Residue replacements in a minibinder against an NYN domain-containing protein

The surface this binder covers, on an NYN domain-containing protein from Actinomycetota, consists of an exposed strand edge, the helices on either side of it and some nearby loops. It mixes hydrophobic patches with many charged side chains. All structures and rankings here come from computation, and no experiment has tested them.

The target sequence is: MPRRPARRAATPASQPPDASTQRTVLVDAENVRRSIWPNIPGDELVALSEDWAREHEVDVVVVFEREGETADEWLIREAARFSPYWLVTSDRELRELAGRGAERVIGGGSFARELLKRR

The starting binder, 64 residues long, is: QLLFESSLGIFIRIPFKNGIPVFYLYFSEGEEEKAKEFVDFLKERYPNYKEYLNPERKEYYFYQ

Modelled complex:
């Protein structure tokens, strides 16, 4: 019999299982934090997004640019895994590419103002 | 003022179970310090939460 290729070892669970069945809101962090002056510090953006998500009974993912991958690249590739999801960005290309499958798309400035009401 | 413009360089997922958040922080090789700084920030909000660093996967978990 021909030799079969070895099956790849299953990757160990790289993430704890999702603990929620709520909608997920995907936040383009740089778009949001830079949409208002003074810019929102990154750590504050995460804290505000958490509080907003708790109030609105949604999960939230805050996506910063990392070495080797932009937030846009990540969102374009991964957004569909979070369906049903909302996308937060004002970037036109990202809204077109990652927003196509979104249940809702929210502008970065609109979201920033909504978060800052909660201070 | 420039400190307020810093990017975290990480991706953070915050699912809620029964109103209780769990923080999954994902960072790139060599950015462990940024992830730790953010966990330290979260400890102010959640002083009794546990933390776990998986250095092989470059993931930080911060949870009740």
């Amino acid at each position: 019999m021909p030799r079969r290729p070895a099956r790849r070892a299953a990757t160990p669970a790289s993430q704890p299982p999702d603990a929620s069945t709520q909608r997920t809101v995907l936040v383009d962090a740089e778009n949001v934090r830079r949409s208002i002056w003074p810019n929102i510090p990154g750590d504050e953006l995460v804290a505000l997004s958490e509080d907003w998500a708790r109030e609105h009974e949604v999960d939230v993912v805050v996506v910063f640019e990392r070495e080797g991958e932009t937030a846009d690249e990540w969102l374009i590739r991964e957004a569909a895994r979070f369906s049903p999801y909302w996308l937060v960005t004002s970037d036109r290309e990202l809204r077109e590419l990652a927003g196509r499958g979104a249940e809702r798309v929210i502008g970065g400035g609109s979201f920033a103002r909504e978060l800052l009401k909660r201070r | 003022q420039l400190l307020f413009e810093s990017s975290l360089g990480i991706f953070i997922r915050i699912p809620f179970k029964n109103g209780i958040p769990v923080f999954y922080l994902y960072f790139s090789e060599g950015e462990e310090e940024k992830a730790k700084e953010f966990v330290d920030f979260l400890k102010e909000r959640y002083p009794n939460y546990k933390e776990y660093l998986n250095p092989e996967r470059k993931e930080y978990y911060f949870y009740q």

In the starting model, the binder's first strand pairs with the target's strand, with binder I10, I12 and I14 making backbone hydrogen bonds to target F64, V62 and V60. The binder's helix lies against the target helix bearing D43, V46, A47 and E50. Each variant is made from the best design so far and compared with it.

The first variant, Y26->F, ranks far worse than the start. In the binder's second strand, either ring only grazes target R66, but the binder shifts, its E5 loses a hydrogen bond to target R33, and its L8 leaves target G42 and F64. The missing hydroxyl may help set the binder's shape, though the local contacts do not explain the loss.

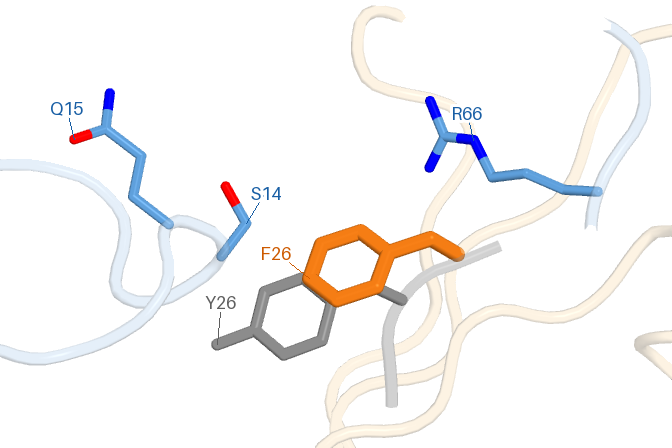
Y26->F near target S14, Q15 and R66, with the old side chain gray, the new one orange and target residues blue. The close-ups each come from a single predicted structure, whose polar contacts are dashed; the text goes by what most predictions agree on, which may be fewer bonds.

With I14->V, the binder is predicted to bind far worse, and no reliable pose emerges. The isoleucine sits in the paired strand and rests against target E50 and V60. Valine is also well suited to strands but is one carbon shorter, which suggests that this site needs the full reach of isoleucine.

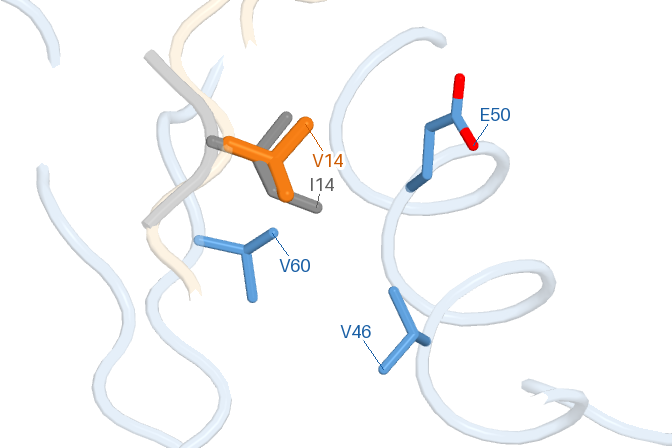
I14->V with target V46, E50 and V60.

F38->Y ranks better and becomes the best design so far. This ring on the binder's helix lies against target D43 and V46 both before and after. Elsewhere, binder F11, S28 and Y52 gain contact with target F64, E67 and S14, respectively, while a few other contacts lapse. A hydroxyl plausibly suits the polar border of this hydrophobic patch, although no new hydrogen bond appears to confirm that.

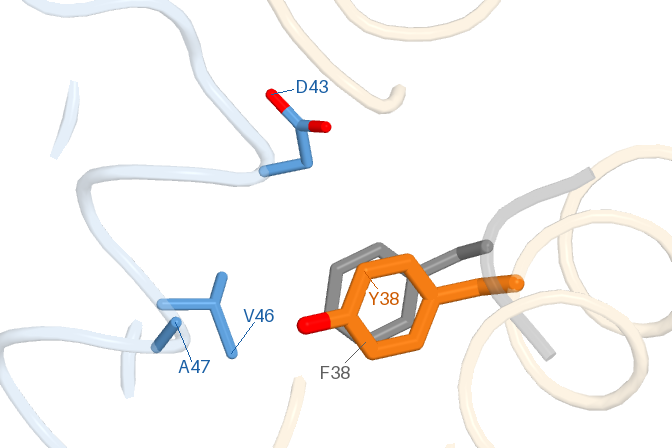
F38->Y with target D43, V46 and A47.

The next variant combines L8->R, P15->K and N18->K, and scores far below the Y38 design. Binder L8, in a loop, covers target G42, D43 and F64, whereas arginine only brushes target E65. Binder K15 settles against target D59, and position 18 has no lasting contact in either form. Losing the leucine's hydrophobic cover is a possible cause, but the three effects cannot be separated.

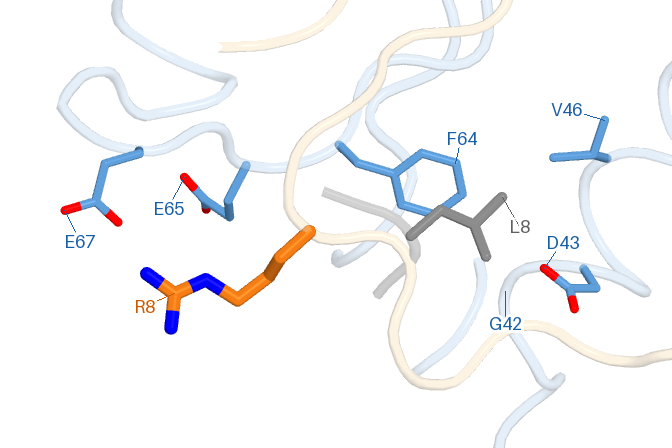
L8->R with target G42, D43, V46, F64, E65 and E67.

F41->L ranks far worse. The phenylalanine, on the binder's helix, now only skims target D43, and leucine makes no stable contact. The pose moves, with binder L8, F11 and F16 losing contact with target G42, F64 and E50, respectively. The larger ring may therefore matter for positioning the binder even when it touches little.

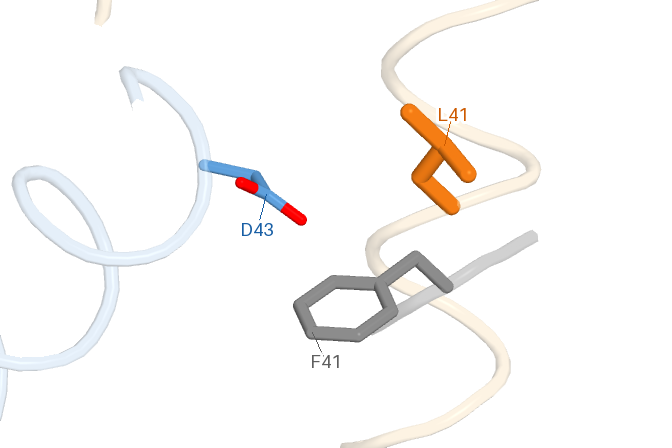
F41->L beside target D43.

Together, L8->Y, Y46->L and Y63->F are predicted to bind far worse. The model cannot place this variant with confidence. Beforehand, binder L8 covers the patch around target F64, binder Y46 hydrogen-bonds to target E50 and R54, and binder Y63 leans on target P16. Leucine cannot make those hydrogen bonds, but any of the three replacements could be responsible.

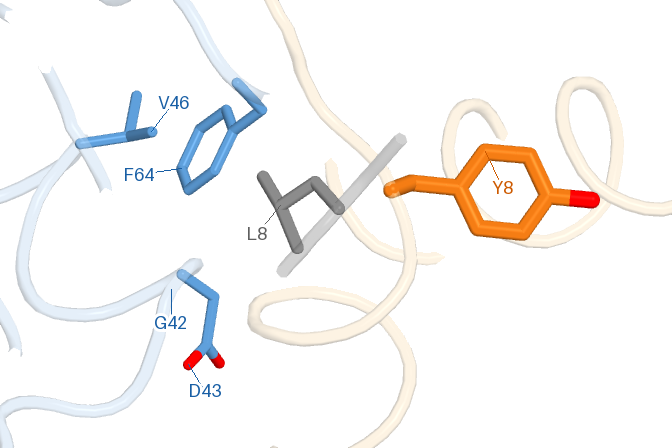
L8->Y, laid onto the earlier design's pose, with target G42, D43, V46 and F64.

S28->D also scores far below the best design so far, leaving no dependable pose. This serine in a binder loop touches target E67 and hydrogen-bonds to its backbone. Aspartate cannot normally donate a side-chain hydrogen bond and would bring negative charge next to a glutamate, so both changes probably count against it.

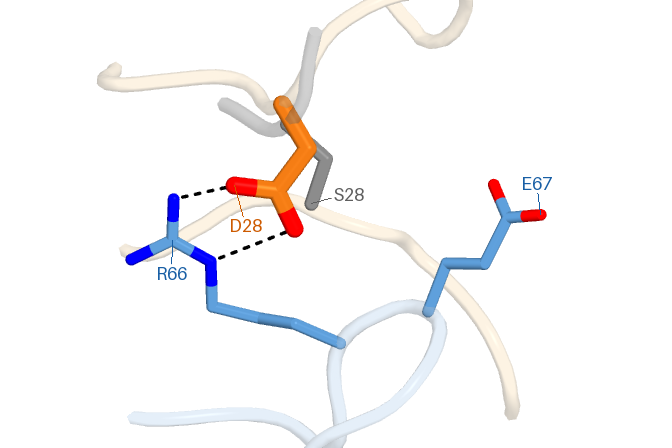
S28->D near target R66 and E67.

R45->E ranks worse. The arginine on the binder's helix forms a salt bridge with target E50, and glutamate puts a like charge close to that same residue. Turning attraction into repulsion is the likely explanation, and it argues for positive charge opposite this acidic part of the target helix.

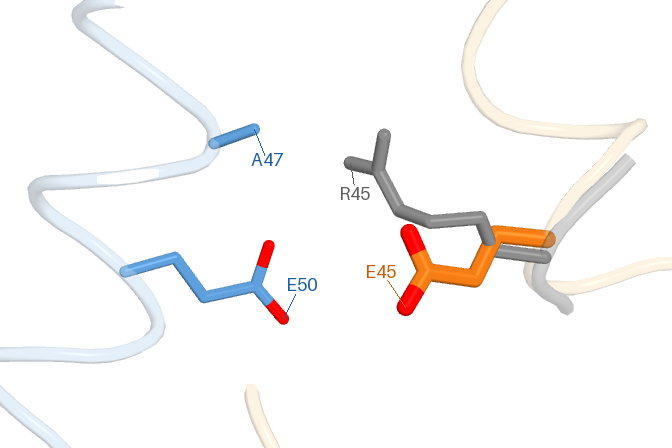
R45->E with target A47 and E50.

The I12->L variant is predicted to bind far worse and has no credible placement. In the middle of the binder's paired strand, I12 rests on target V46 while its backbone bonds to target V62. Leucine is the same size but branches farther from the backbone and favors strands less, so shape appears to matter here beyond hydrophobicity.

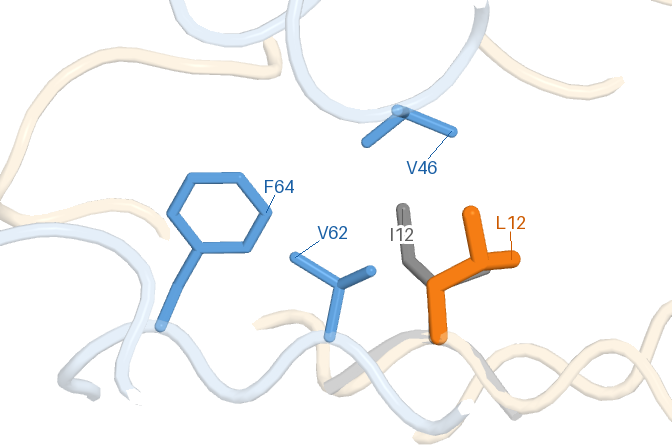
I12->L with target V46, V62 and F64.

Y24->Q ranks far worse. From the binder's second strand, the tyrosine lies against target P16 and hydrogen-bonds to the backbone of target P17. Glutamine holds neither contact, and binder L8, F11 and S28 each lose a contact too. The ring may be useful against the proline, or for supporting the binder's own sheet.

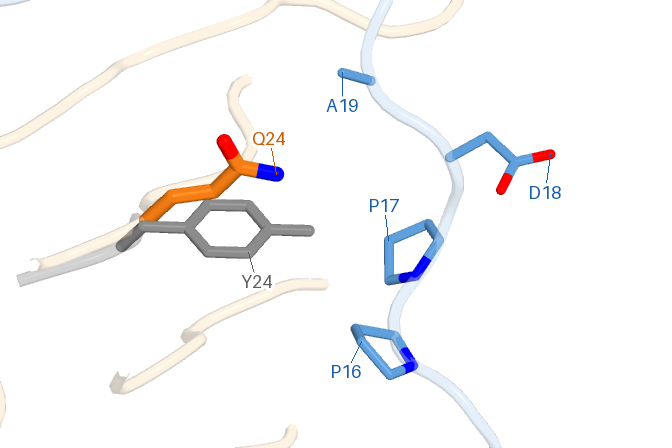
Y24->Q with target P16, P17, D18 and A19.

Pairing F23->H with F27->D gives a variant that scores far below the best design so far. Both positions belong to the binder's second strand, where F23 lies against target E50 and F27 scarcely reaches target R66. No trustworthy pose remains. Making two hydrophobic residues polar could disturb the fold as well as the interface, and neither is tested alone.

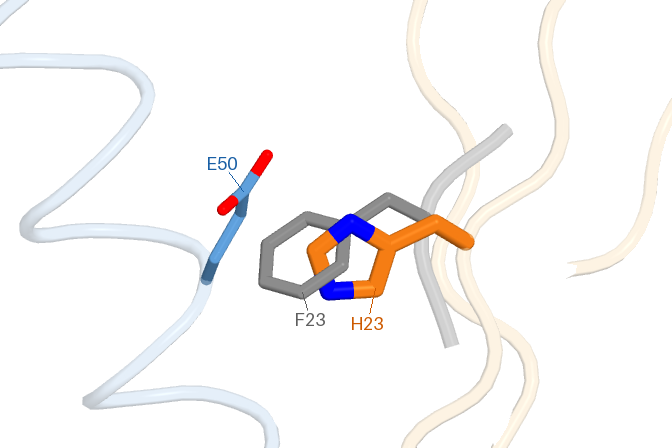
F23->H beside target E50.

E5->D with Y46->R is predicted to bind far worse. Binder position 5 loses its faint contact with target R33. At binder position 46, tyrosine's hydrogen bonds to target E50 and R54 give way to a glancing contact with E50. Arginine might seem a natural partner for that glutamate, but it forms no salt bridge, perhaps because target R54 and binder R45 already crowd the site with positive charge.

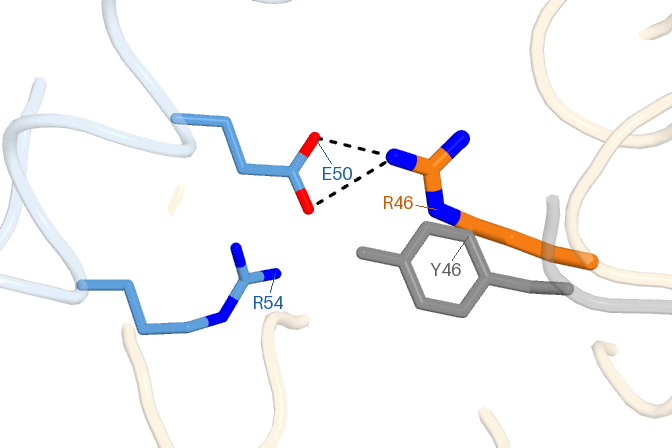
Y46->R with target E50 and R54.

The combination of F4->W, E5->K and I10->E ranks far worse, with its pose left uncertain. In the best design so far, binder F4 touches target D43 and makes a backbone hydrogen bond with target G42, while binder E5 grazes target R33. Binder I10 sits lightly against target V62, F64, E65 and R66. A charge beside the hydrophobic V62 and F64 could be costly, as could the bulkier tryptophan or a lysine near R33.

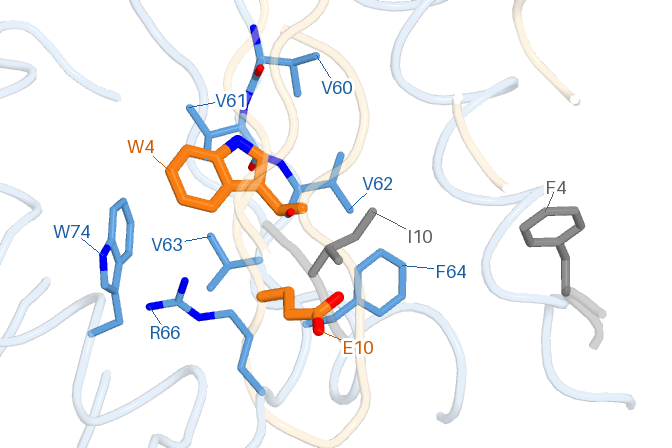
F4->W and I10->E, laid onto the earlier design's pose, with target V60 through F64, R66 and W74.

A variant carrying F11->Y, V39->I and F41->L ranks worse. In the binder's paired strand, Y11 keeps the phenylalanine's contacts with target V63 and W74 but trades target F64 and R66 for V61. On the binder's helix, position 39 stays clear of the target and L41 now touches target D43. The pose shifts, and binder S28 loses its hydrogen bond to target E67. Since F41->L is unfavorable alone, this result says little against the other two replacements.

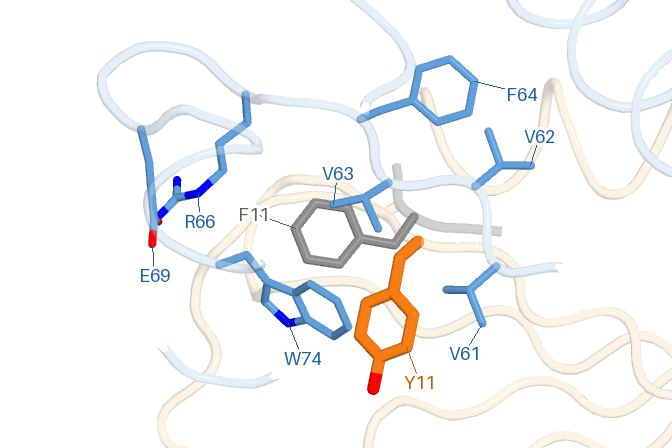
F11->Y with target V61 through F64, R66, E69 and W74.

I14->T plus Y63->S scores far below the best design so far and yields no convincing pose. Threonine is shorter and more polar than the isoleucine against target E50 and V60, and serine removes the binder ring that meets target P16. The result agrees with I14->V in suggesting that position 14 needs its bulk, though the serine may contribute.

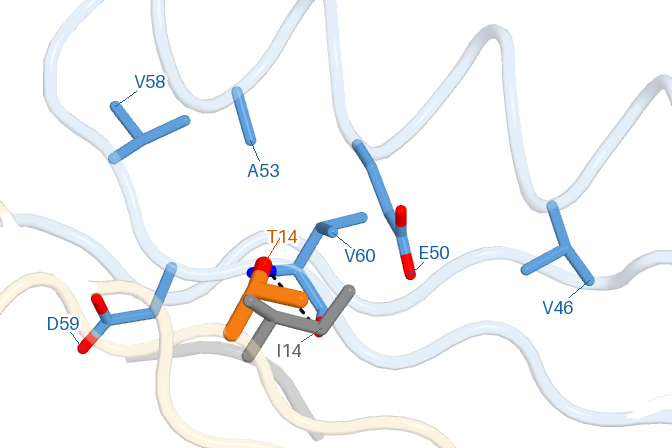
I14->T with target V46, E50, A53, V58, D59 and V60.

With S6->T, P21->K and Y24->R, the design ranks far worse, and the model again finds no firm placement. Binder S6 makes only slight contact with target R33 and G42, as does binder P21 with target E50 and R54. Binder Y24 loses its ring, as it does in Y24->Q, but removing a proline or putting lysine near target R54 could also matter.

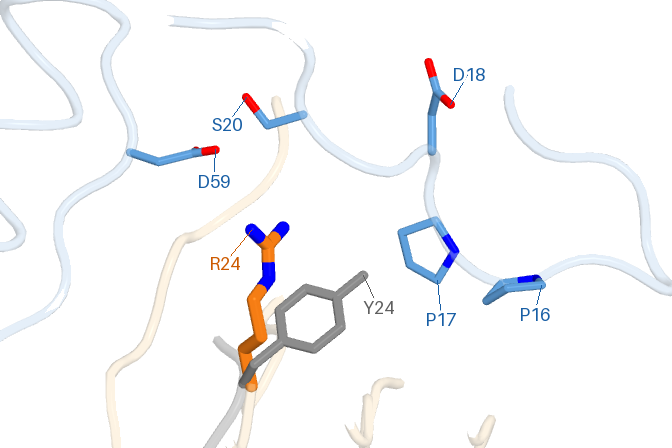
Y24->R with target P16, P17, D18, S20 and D59.

P15->K, K17->R and Y52->H together are predicted to bind better, and all three are carried forward. In the binder's first strand, K15 lies against target D59, which proline hardly reaches. Its charge may suit the aspartate, though no salt bridge appears. Binder R17 and H52 give up their predecessors' contacts with target A19 and S14, and binder Y24 and Y61 release target P16, while binder I12 regains target F64. The design thus seems able to do without that proline-rich stretch. No single replacement can take the credit, and P15->K also occurs in an earlier variant that ranks far worse.

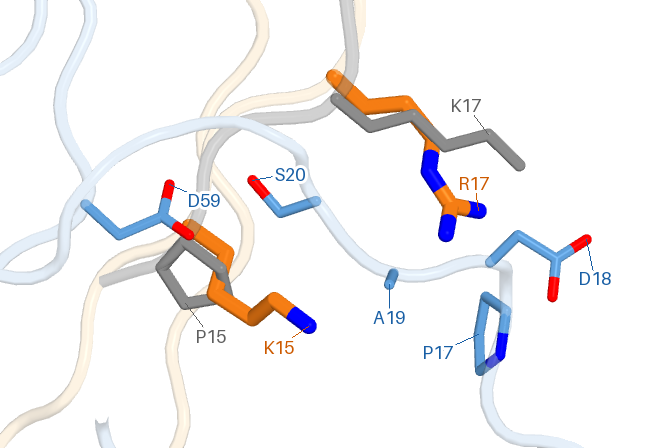
P15->K and K17->R with target P17, D18, A19, S20 and D59.

Y24->F with Y46->H scores above that design, and both are kept. Binder position 24 now has no lasting target contact with either ring, and binder H46 retains tyrosine's hydrogen bond to target E50. The pose shifts, so that binder L8 moves from target G42 and F64 to W74, binder E31 forms a salt bridge with target R66, and binder Y38 reaches target G42. The gain may come from this repositioning, but the contacts do not reveal which replacement drives it.

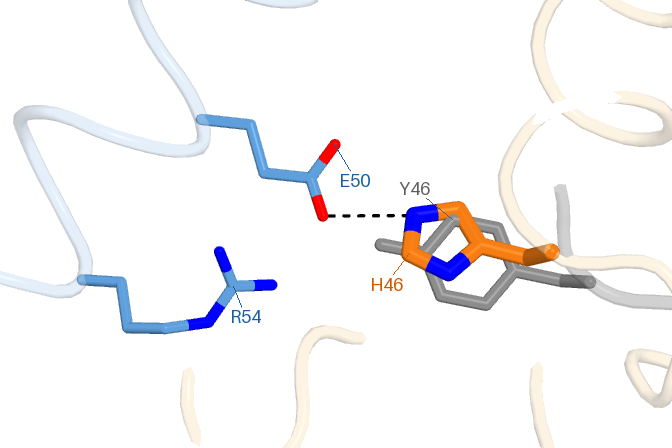
Y46->H with target E50 and R54.

This last variant is the best overall. It carries P15->K, K17->R, Y24->F, F38->Y, Y46->H and Y52->H, ranks far better than the start, and has a confidently predicted interface.

Its sequence is: QLLFESSLGIFIRIKFRNGIPVFFLYFSEGEEEKAKEYVDFLKERHPNYKEHLNPERKEYYFYQ

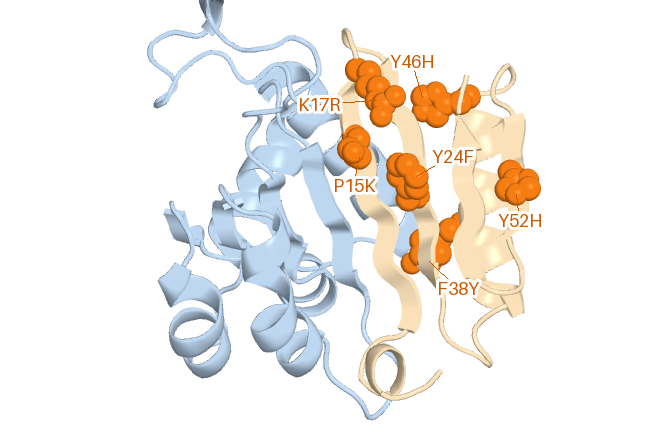
The whole final complex, with the target pale blue, the binder pale orange and side chains that differ from the start as orange spheres.

Against this target, the predictions favor a binder strand paired with target V60, V62 and F64, with isoleucine at binder positions 12 and 14 and probably a hydrophobic residue at 10. In the final model, binder F4, L8 and F11 gather around target W74, and binder F16 covers target A53 and R54. Facing the target helix, the predictions favor tyrosine at binder 38, phenylalanine at 41, and a positive charge at 45 for target E50 and D51. A ring that can hydrogen-bond to target E50 appears to suit binder 46, while binder K15 and E31 face opposite charges at target D59 and R66.

The predictions disfavor shortening binder I14, changing the branching of I12, and placing acidic side chains beside target E50 or E67. They also favor keeping binder Y26 and an aromatic ring at position 24, even though neither has much contact with the target in the final model.